Supplementary Note: Stepwise mutation of a minibinder against a LamG-like jellyroll fold domain-containing protein

The target is a LamG-like jellyroll fold domain-containing protein from Paenibacillus sp. YN15, shown here as a sequence that may be one domain of the whole. Jellyroll domains of this kind are built largely from β-strands packed as a sandwich.

Target sequence: MSSGQPLVLVFLAIKMLQKTAQKSARAASRDMIRFWELPESFLLEVDDLREGGGFSLDLWLKLESLEEGQMIADTTASSGVGLRLCTGPHGTLRLEMSDGRSGSYWDSDAGLLQTGKWHHAAVIVDGGPKLILFVMDGILCDGGEERPFGWGRFNRELRSVTSGAPLRTGTSRGIELAVLRFYNRALRTSEAVGNFQAGKD

The site centres on a target helix running from about Val8 to Lys23. One part of it is greasy (Leu9, Leu12, Ala13, Met16, Leu17), and another carries the positive charges of Lys15, Lys19 and Lys23. Beside the helix lie strand residues Leu131 and Leu133 and loop residues Pro129, Trp151, Arg153 and Arg188.

The binder is a 73-residue helical minibinder. Its helices 1 and 2 supply mostly acidic residues, helix 4 supplies aromatic and small nonpolar ones, and helix 5 and the C-terminal tail reach the strands and loops.

Starting binder sequence: SLEAEYEEFEKNEKMEDAVLKFVKQAAKNGSYDEEAILGKSGLSDEEKEKVVSFYKRFYEAMKDTPEWELFKQ

A model of the two together, with the target as the first chain:
């Protein structure tokens, strides 16, 4: 038996987390900032990630292409500070974030997105445990076939990703957004599942 | 194994619900109310023993992992 005991326990934990999220699913309406297609951009504020701050992006999107590098939502300033949701390699979503000197990124599981189909995505960033995780179409990413787990630990030195630059979206580039929500905290996985169950409206 | 035991719980919704309540309360609150969870469960004494035994071993295996933080959600 290899070192698979920790991995087997991790898979069990993920299954239990998904079950808990399904049983407790409840859409997140508090602290919600809801926007899409805004003519004037919001300035996204994120509490200091090193001190336990967090945020979440929660959206419904439809993509005509899964080519890497398509910008979906971006607050990055010329200084390099900010957060960005884009398409990643292998048909994933990628969250990137930087405080100008340090950065981190993580991807959703491969194989979950289909072109021409509406998907719900939530990316949750929690500065307490330093985790980035994705909930895709109501399912917590578990790493799929390519990775041992579906969440990433981000750089412990990462602090403020509040750029002061307005949010930009890529809705005119073969990307459709029905809903884009920003939360100034880490959503619970049950909230992400609940948002999915509530639908695009 | 813990995985095999949990597969049994998946076939018995009442046992699964009880285990998940133990884990969620412990992660979120640092404590849990065993009598409240088990008294409302509809489980037999044998089933209650299995759930408590599983939870305690799962907790000891997970309490210092980053995955444990996810259960606070």
């Amino acid at each position: 038996m290899s070192s698979g005991q920790p991995l087997v326990l991790v898979f069990l934990a993920i299954k239990m987390l998904q079950k808990t999220a399904q049983k407790s699913a409840r859409a997140a309406s508090r602290d919600m900032i809801r926007f899409w297609e805004l003519p004037e951009s919001f300035l996204l504020e994120v509490d200091d990630l090193r001190e336990g701050g967090g945020f979440s992006l929660d959206l419904w999107l439809k993509l005509e292409s899964l080519e890497e590098g398509q910008m979906i939502a971006d607050t990055t300033a010329s200084s390099g500070v900010g957060l960005r949701l884009c398409t990643g390699p292998h048909g994933t979503l990628r969250l990137e974030m930087s405080d100008g000197r340090s950065g981190s990124y993580w991807d959703s599981d491969a194989g979950l997105l289909q072109t021409g189909k509406w998907h719900h995505a939530a990316v949750i960033v929690d500065g307490g445990p330093k985790l980035i995780l994705f909930v895709m179409d109501g399912i917590l990413c578990d790493g799929g076939e390519e990775r041992p787990f579906g969440w990433g630990r981000f750089n412990r030195e990462l602090r403020s990703v509040t750029s002061g630059a307005p949010l930009r979206t890529g809705t005119s580039r073969g990307i459709e957004l029905a809903v884009l929500r920003f939360y100034n905290r880490a959503l619970r996985t049950s909230e992400a599942v609940g948002n999915f169950q509530a639908g695009k409206d | 194994s813990l995985e095999a035991e949990y597969e049994e719980f998946e076939k018995n919704e009442k046992m699964e619900d009880a285990v998940l309540k133990f884990v969620k309360q412990a992660a979120k609150n640092g404590s849990y109310d065993e009598e409240a969870i088990l008294g409302k469960s509809g489980l037999s004494d044998e089933e209650k023993e299995k759930v408590v035994s599983f939870y305690k071993r799962f907790y000891e295996a997970m309490k210092d992992t980053p995955e444990w933080e996810l259960f606070k959600q």

Every structure and every ranking below is calculated; none has been tested at the bench. Each step is ranked by predicted binding against the parent sequence, meaning the best design so far.

1. Step 1 places arginine in place of Leu70, in helix 5 of the binder. The mutant ranks worse, and the starting design remains the parent sequence. Leu70 packs against target residues Leu17, Leu131 and Leu133, whereas the model finds no settled placement for the arginine. A likely reason is that a charged side chain is poorly suited to a pocket lined by leucines.

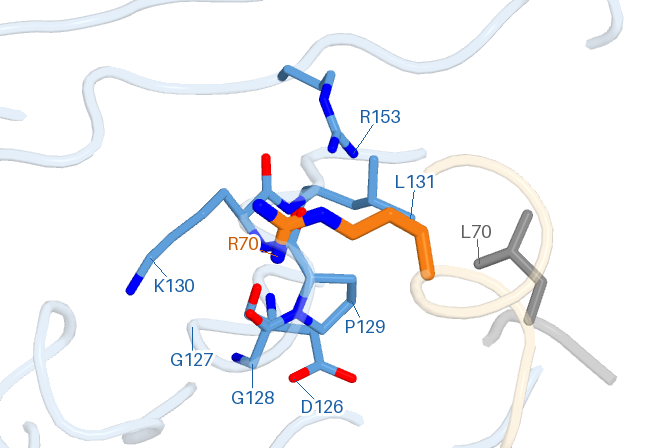
Arginine in place of Leu70, laid onto the parent pose (old side chain gray, new one orange, target blue), with target residues Asp126, Gly127, Gly128, Pro129, Lys130, Leu131 and Arg153. Throughout, dashed lines are the polar contacts of just the one model drawn; some don't hold up in repeat predictions, and the text doesn't count them.

2. Step 2 places valine in place of Ala61, in helix 4. It ranks about the same, so the parent sequence does not change. Both side chains touch target Leu9, but with valine the neighbouring binder residues Phe58 and Met62 lose their own contacts with Leu9. The extra bulk may simply trade one nonpolar contact for others.

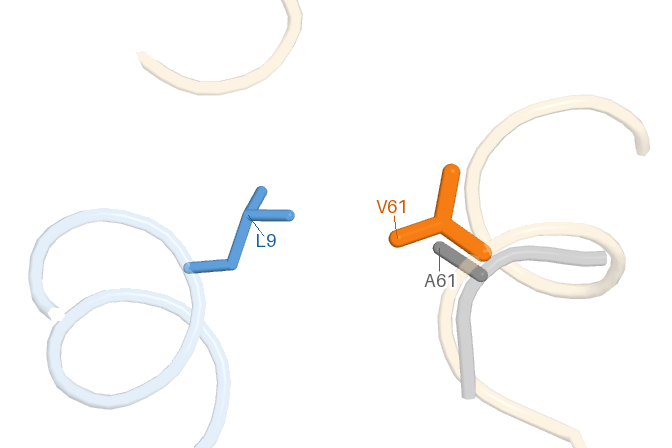
Valine in place of Ala61, with target residue Leu9.

3. Step 3 places arginine in place of Glu16, in helix 2. This ranks worse and is not kept. Glu16 lies against target Lys19 and Lys23 and forms salt bridges with both; the arginine variant gives no reliable pose. Reversing the charge probably sets positive against positive here.

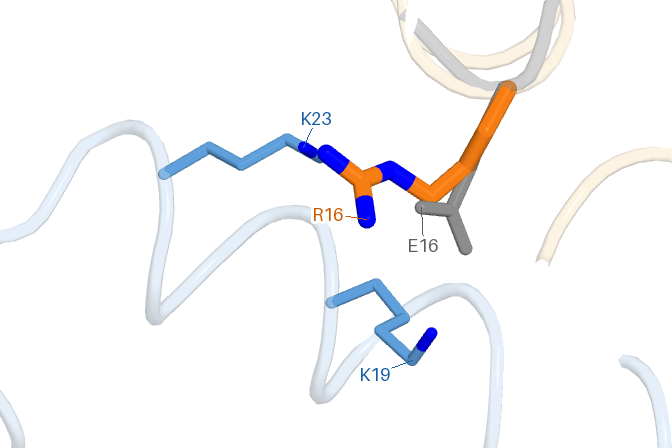
Arginine in place of Glu16, laid onto the parent pose, with target residues Lys19 and Lys23.

4. Step 4 places glutamine in place of Glu67, in helix 5. The result ranks level with the parent sequence, which stays in place. Glutamine keeps the packing on target Val10, Ala13 and Trp151 but loses the hydrogen bond to Trp151, and a backbone hydrogen bond from binder Gln73 to Arg188 also disappears. Glutamine is close to glutamate in size, which suggests that the negative charge matters little at this position.

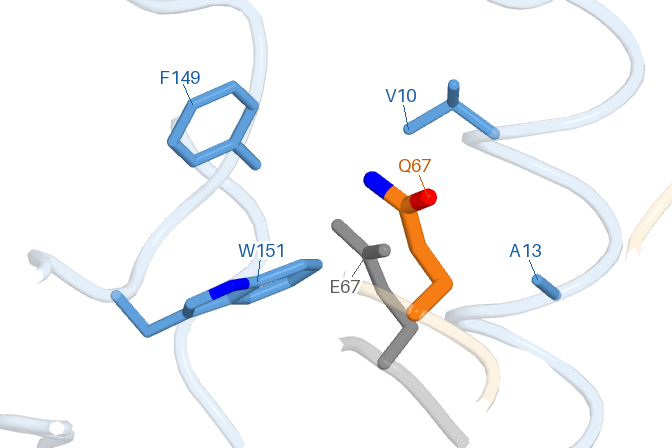
Glutamine in place of Glu67, with target residues Val10, Ala13, Phe149 and Trp151.

5. Step 5 returns to helix 5 with glutamine in place of Leu70. It ranks worse, leaving the parent sequence as it was. The leucine's contacts with Leu17, Leu131 and Leu133 cannot be traced for glutamine, whose position is not predicted with confidence. Glutamine has no charge, so polarity alone may be enough to upset this nonpolar spot.

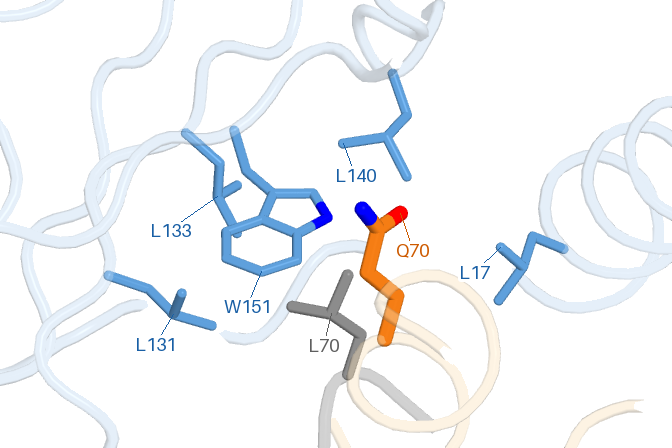
Glutamine in place of Leu70, with target residues Leu17, Leu131, Leu133, Leu140 and Trp151.

6. Step 6 makes two mutations in helix 1: aspartate in place of Glu5 and leucine in place of Tyr6. The pair ranks worse and is set aside. Glu5 has no steady contact with the target, while Tyr6 packs on Leu12, Lys15 and Met16. Neither new residue is placed reliably. Loss of the tyrosine ring is a plausible cause, but the two mutations are not separated.

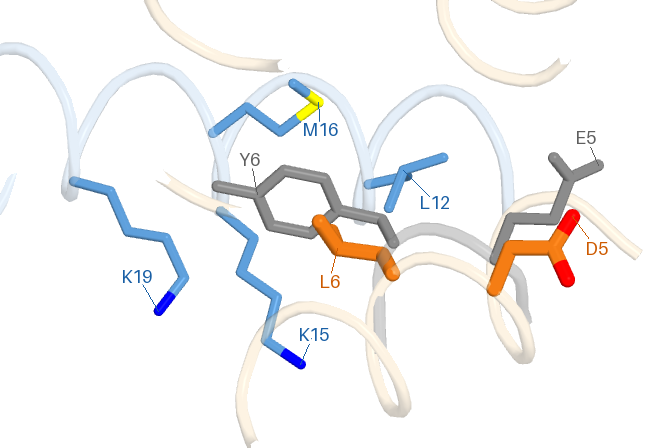
Aspartate in place of Glu5 and leucine in place of Tyr6, with target residues Leu12, Lys15, Met16 and Lys19.

7. Step 7 places asparagine in place of Glu67. It ranks worse, and the parent sequence stands. Glu67 packs on Val10, Ala13 and Trp151 and hydrogen-bonds to Trp151; for asparagine the model offers no dependable pose. Asparagine is shorter than either glutamate or the glutamine of step 4, so reach is a reasonable explanation.

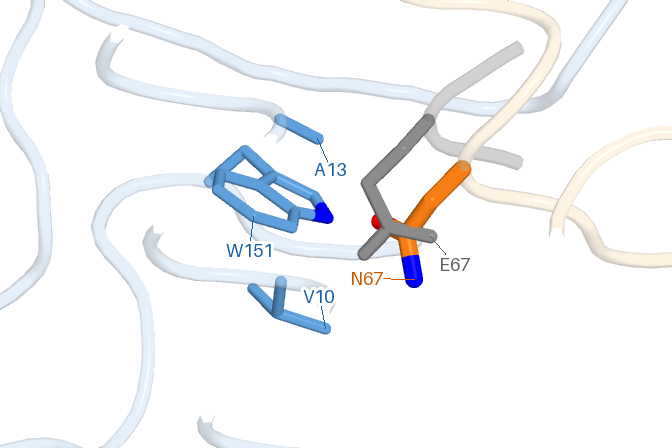
Asparagine in place of Glu67, laid onto the parent pose, with target residues Val10, Ala13 and Trp151.

8. Step 8 combines glutamine in place of Glu10, in helix 1, with leucine in place of Phe54, in helix 4. The double mutant ranks worse and is dropped. Glu10 forms salt bridges with Lys15 and Lys19, and Phe54 packs on Leu12 and Met16; neither replacement settles in the model. The step removes both a charge and an aromatic ring, and it cannot say which loss counts for more.

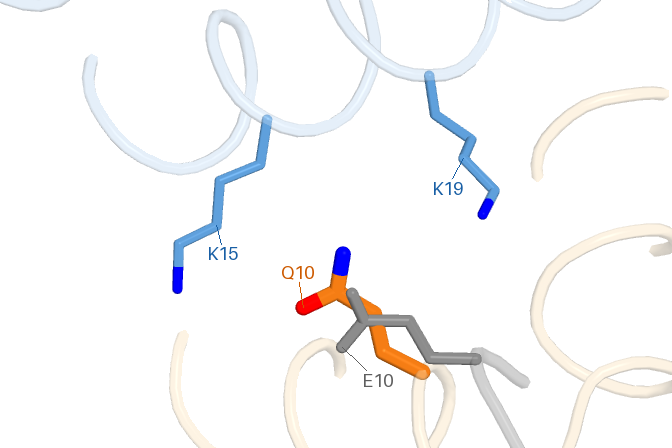
Glutamine in place of Glu10, with target residues Lys15 and Lys19.

9. Step 9 places valine in place of Pro66, in helix 5. It ranks better and becomes the new parent sequence. Proline touches target Leu131 and Arg153; valine keeps Leu131 and exchanges Arg153 for Trp151. Elsewhere, binder Leu2 gains Leu9 and Glu3 gains Leu12, while Phe58 and Met62 lose Leu9. Valine's nonpolar surface suits Leu131 and Trp151, though with contacts both won and lost the gain is only partly explained.

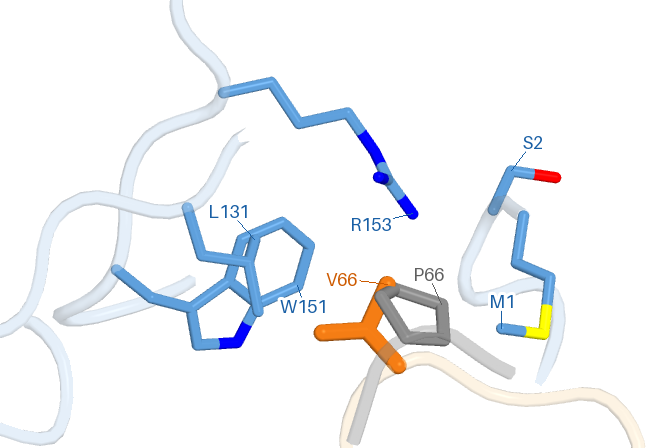
Valine in place of Pro66, with target residues Met1, Ser2, Leu131, Trp151 and Arg153.

10. Step 10 places tyrosine in place of Glu3, in helix 1. The mutant ranks worse, so the parent sequence with Val66 is retained. Glu3 packs on Val8 and Leu12, and tyrosine keeps both while adding Phe11 and Lys15. The contacts therefore do not explain the poorer ranking; a longer contact list is no guarantee of stronger predicted binding.

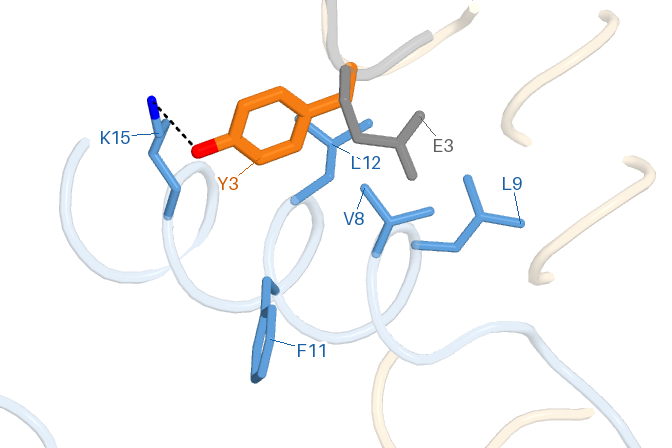
Tyrosine in place of Glu3, with target residues Val8, Leu9, Phe11, Leu12 and Lys15.

11. Step 11 places tryptophan in place of Glu10. This ranks worse and goes no further. Tryptophan still packs on Lys15, but the salt bridges with Lys15 and Lys19 are gone. Nearby, Tyr6 loses Lys15 and Phe54 loses Met16. An uncharged ring probably cannot make up for the acid beside two lysines.

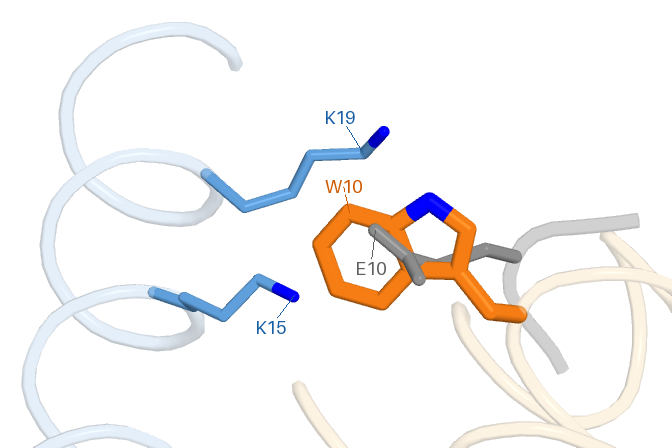
Tryptophan in place of Glu10, with target residues Lys15 and Lys19.

12. Step 12 places alanine in place of Asp17, in helix 2. It ranks far worse, and the parent sequence is unchanged. The one contact recorded for Asp17 is a salt bridge with target Lys23. Alanine carries no charge to replace it, and the modelled pose is no longer trustworthy. The size of the drop suggests that this single ion pair matters a good deal.

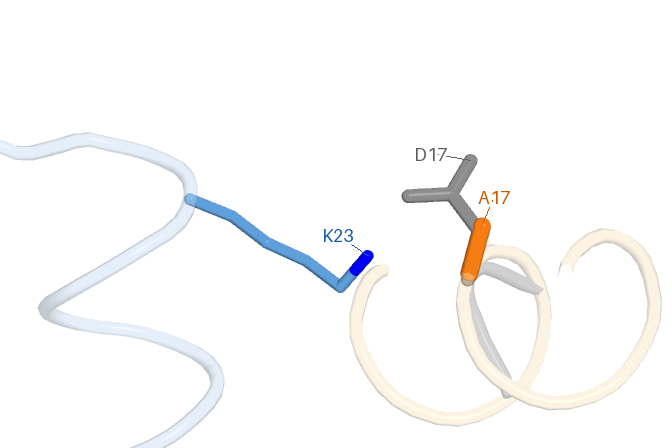
Alanine in place of Asp17, laid onto the parent pose, with target residue Lys23.

13. Step 13 places histidine in place of Glu16. It too ranks far worse and is rejected. In the current parent sequence Glu16 packs on Lys19 and forms a salt bridge with it, while histidine finds no stable position. Histidine is neutral or positive, never negative, so it likely fails for want of the acid's charge, in line with the arginine of step 3.

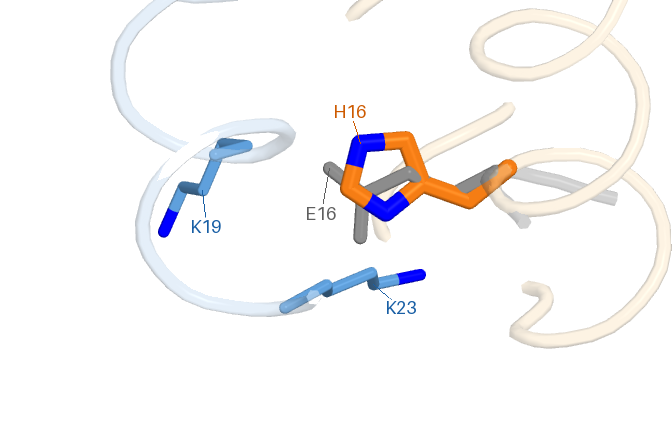
Histidine in place of Glu16, with target residues Lys19 and Lys23.

14. Step 14 pairs valine in place of Ala61 with isoleucine in place of Leu70. The pair ranks worse and is not carried forward. Residue 61 keeps its backbone hydrogen bond to target Gln5, and valine adds packing on Leu9. At position 70, isoleucine holds Leu17 and Leu133 but swaps Leu131 for Trp151. Both new residues are nonpolar and well placed, so the contacts give no clear reason, and neither mutation can be singled out.

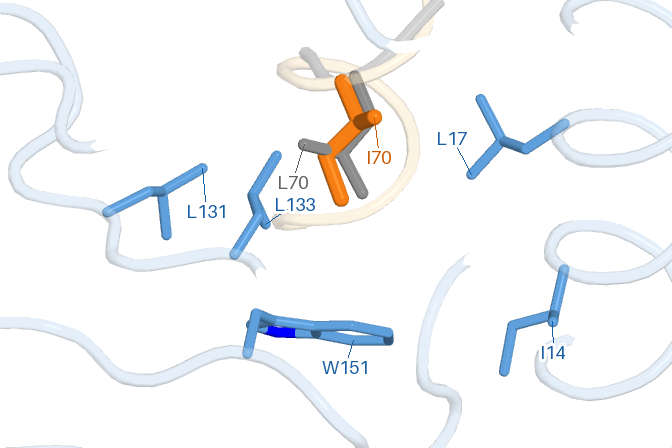
Isoleucine in place of Leu70, with target residues Ile14, Leu17, Leu131, Leu133 and Trp151.

15. Step 15 places methionine in place of Gln73, the last residue of the C-terminal tail. It ranks better and is carried forward in a new parent sequence. Glutamine's hydrogen bond to target Asp126 gives way to packing on Asp126, Leu131 and Leu133, and Glu16 gains a salt bridge with Lys23. A long nonpolar side chain plausibly suits the two leucines better than an amide does.

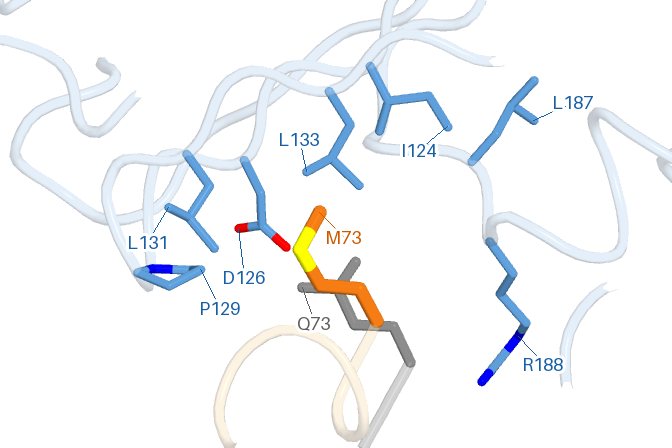
Methionine in place of Gln73, with target residues Ile124, Asp126, Pro129, Leu131, Leu133, Leu187 and Arg188.

16. Step 16 joins threonine in place of Lys24, in helix 2, with valine in place of Leu70. The double mutant ranks far better, and both mutations are kept. Threonine still packs on target Thr20. Valine holds Leu133 and Trp151 and exchanges Leu17 for Leu131. Binder Val23 gains Met16 and Val66 trades Trp151 for Arg153, but Glu16 loses Lys23 and Glu67 loses Ala13. Valine keeps position 70 nonpolar, yet the two mutations are untested apart and the contacts do not account for so large a gain.

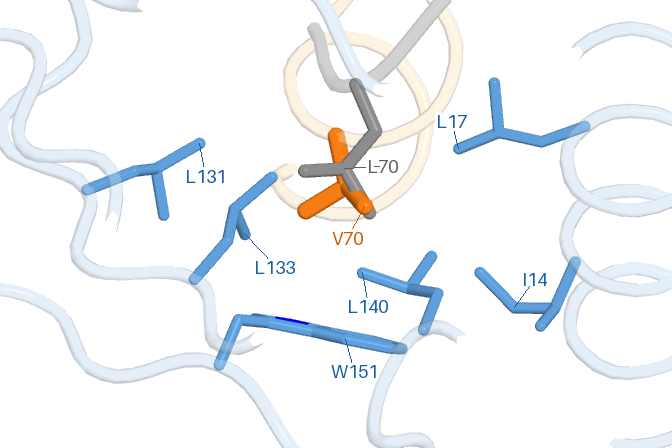
Valine in place of Leu70, with target residues Ile14, Leu17, Leu131, Leu133, Leu140 and Trp151.

The best design overall is the product of step 16. It carries Val66, Met73, Thr24 and Val70, and it ranks far better than the starting design in predicted binding.

Final binder sequence: SLEAEYEEFEKNEKMEDAVLKFVTQAAKNGSYDEEAILGKSGLSDEEKEKVVSFYKRFYEAMKDTVEWEVFKM

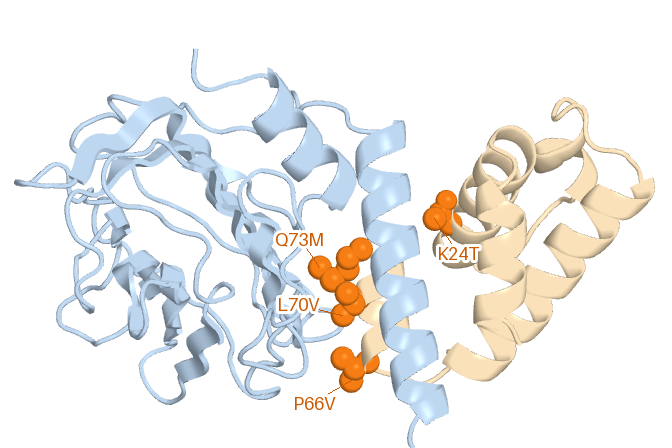
The whole final complex, with the target in pale blue, the binder in pale orange, and the side chains that differ from the start as orange spheres.

What this target wants from a binder

The predictions favor acids facing the target's lysines. Glu16 and Asp17 are the clearest cases: arginine or histidine at 16 and alanine at 17 all rank worse, some by a wide margin. Glu10, which pairs with Lys15 and Lys19, looks similar, since tryptophan alone fails there; glutamine fails too, but alongside a second mutation.

Near Leu131, Leu133 and Trp151, they favor nonpolar side chains. Position 70 tolerates neither arginine nor glutamine. Valine there belongs to the strongest step and isoleucine to a losing one, each with a partner mutation, so the best shape remains open. Valine at 66 and methionine at 73 each help alone.

Position 67 appears to need length more than charge: glutamine matches glutamate, and asparagine does not. Tyr6 and Phe54 are best left aromatic for now, on evidence from double mutants only. Ala61 gains nothing from valine alone, and Glu3 is better kept than changed to tyrosine, despite the added contacts.

The things to avoid are lost or reversed charge beside the lysines, polar groups among the leucines, and the assumption that more contacts mean a better predicted binder.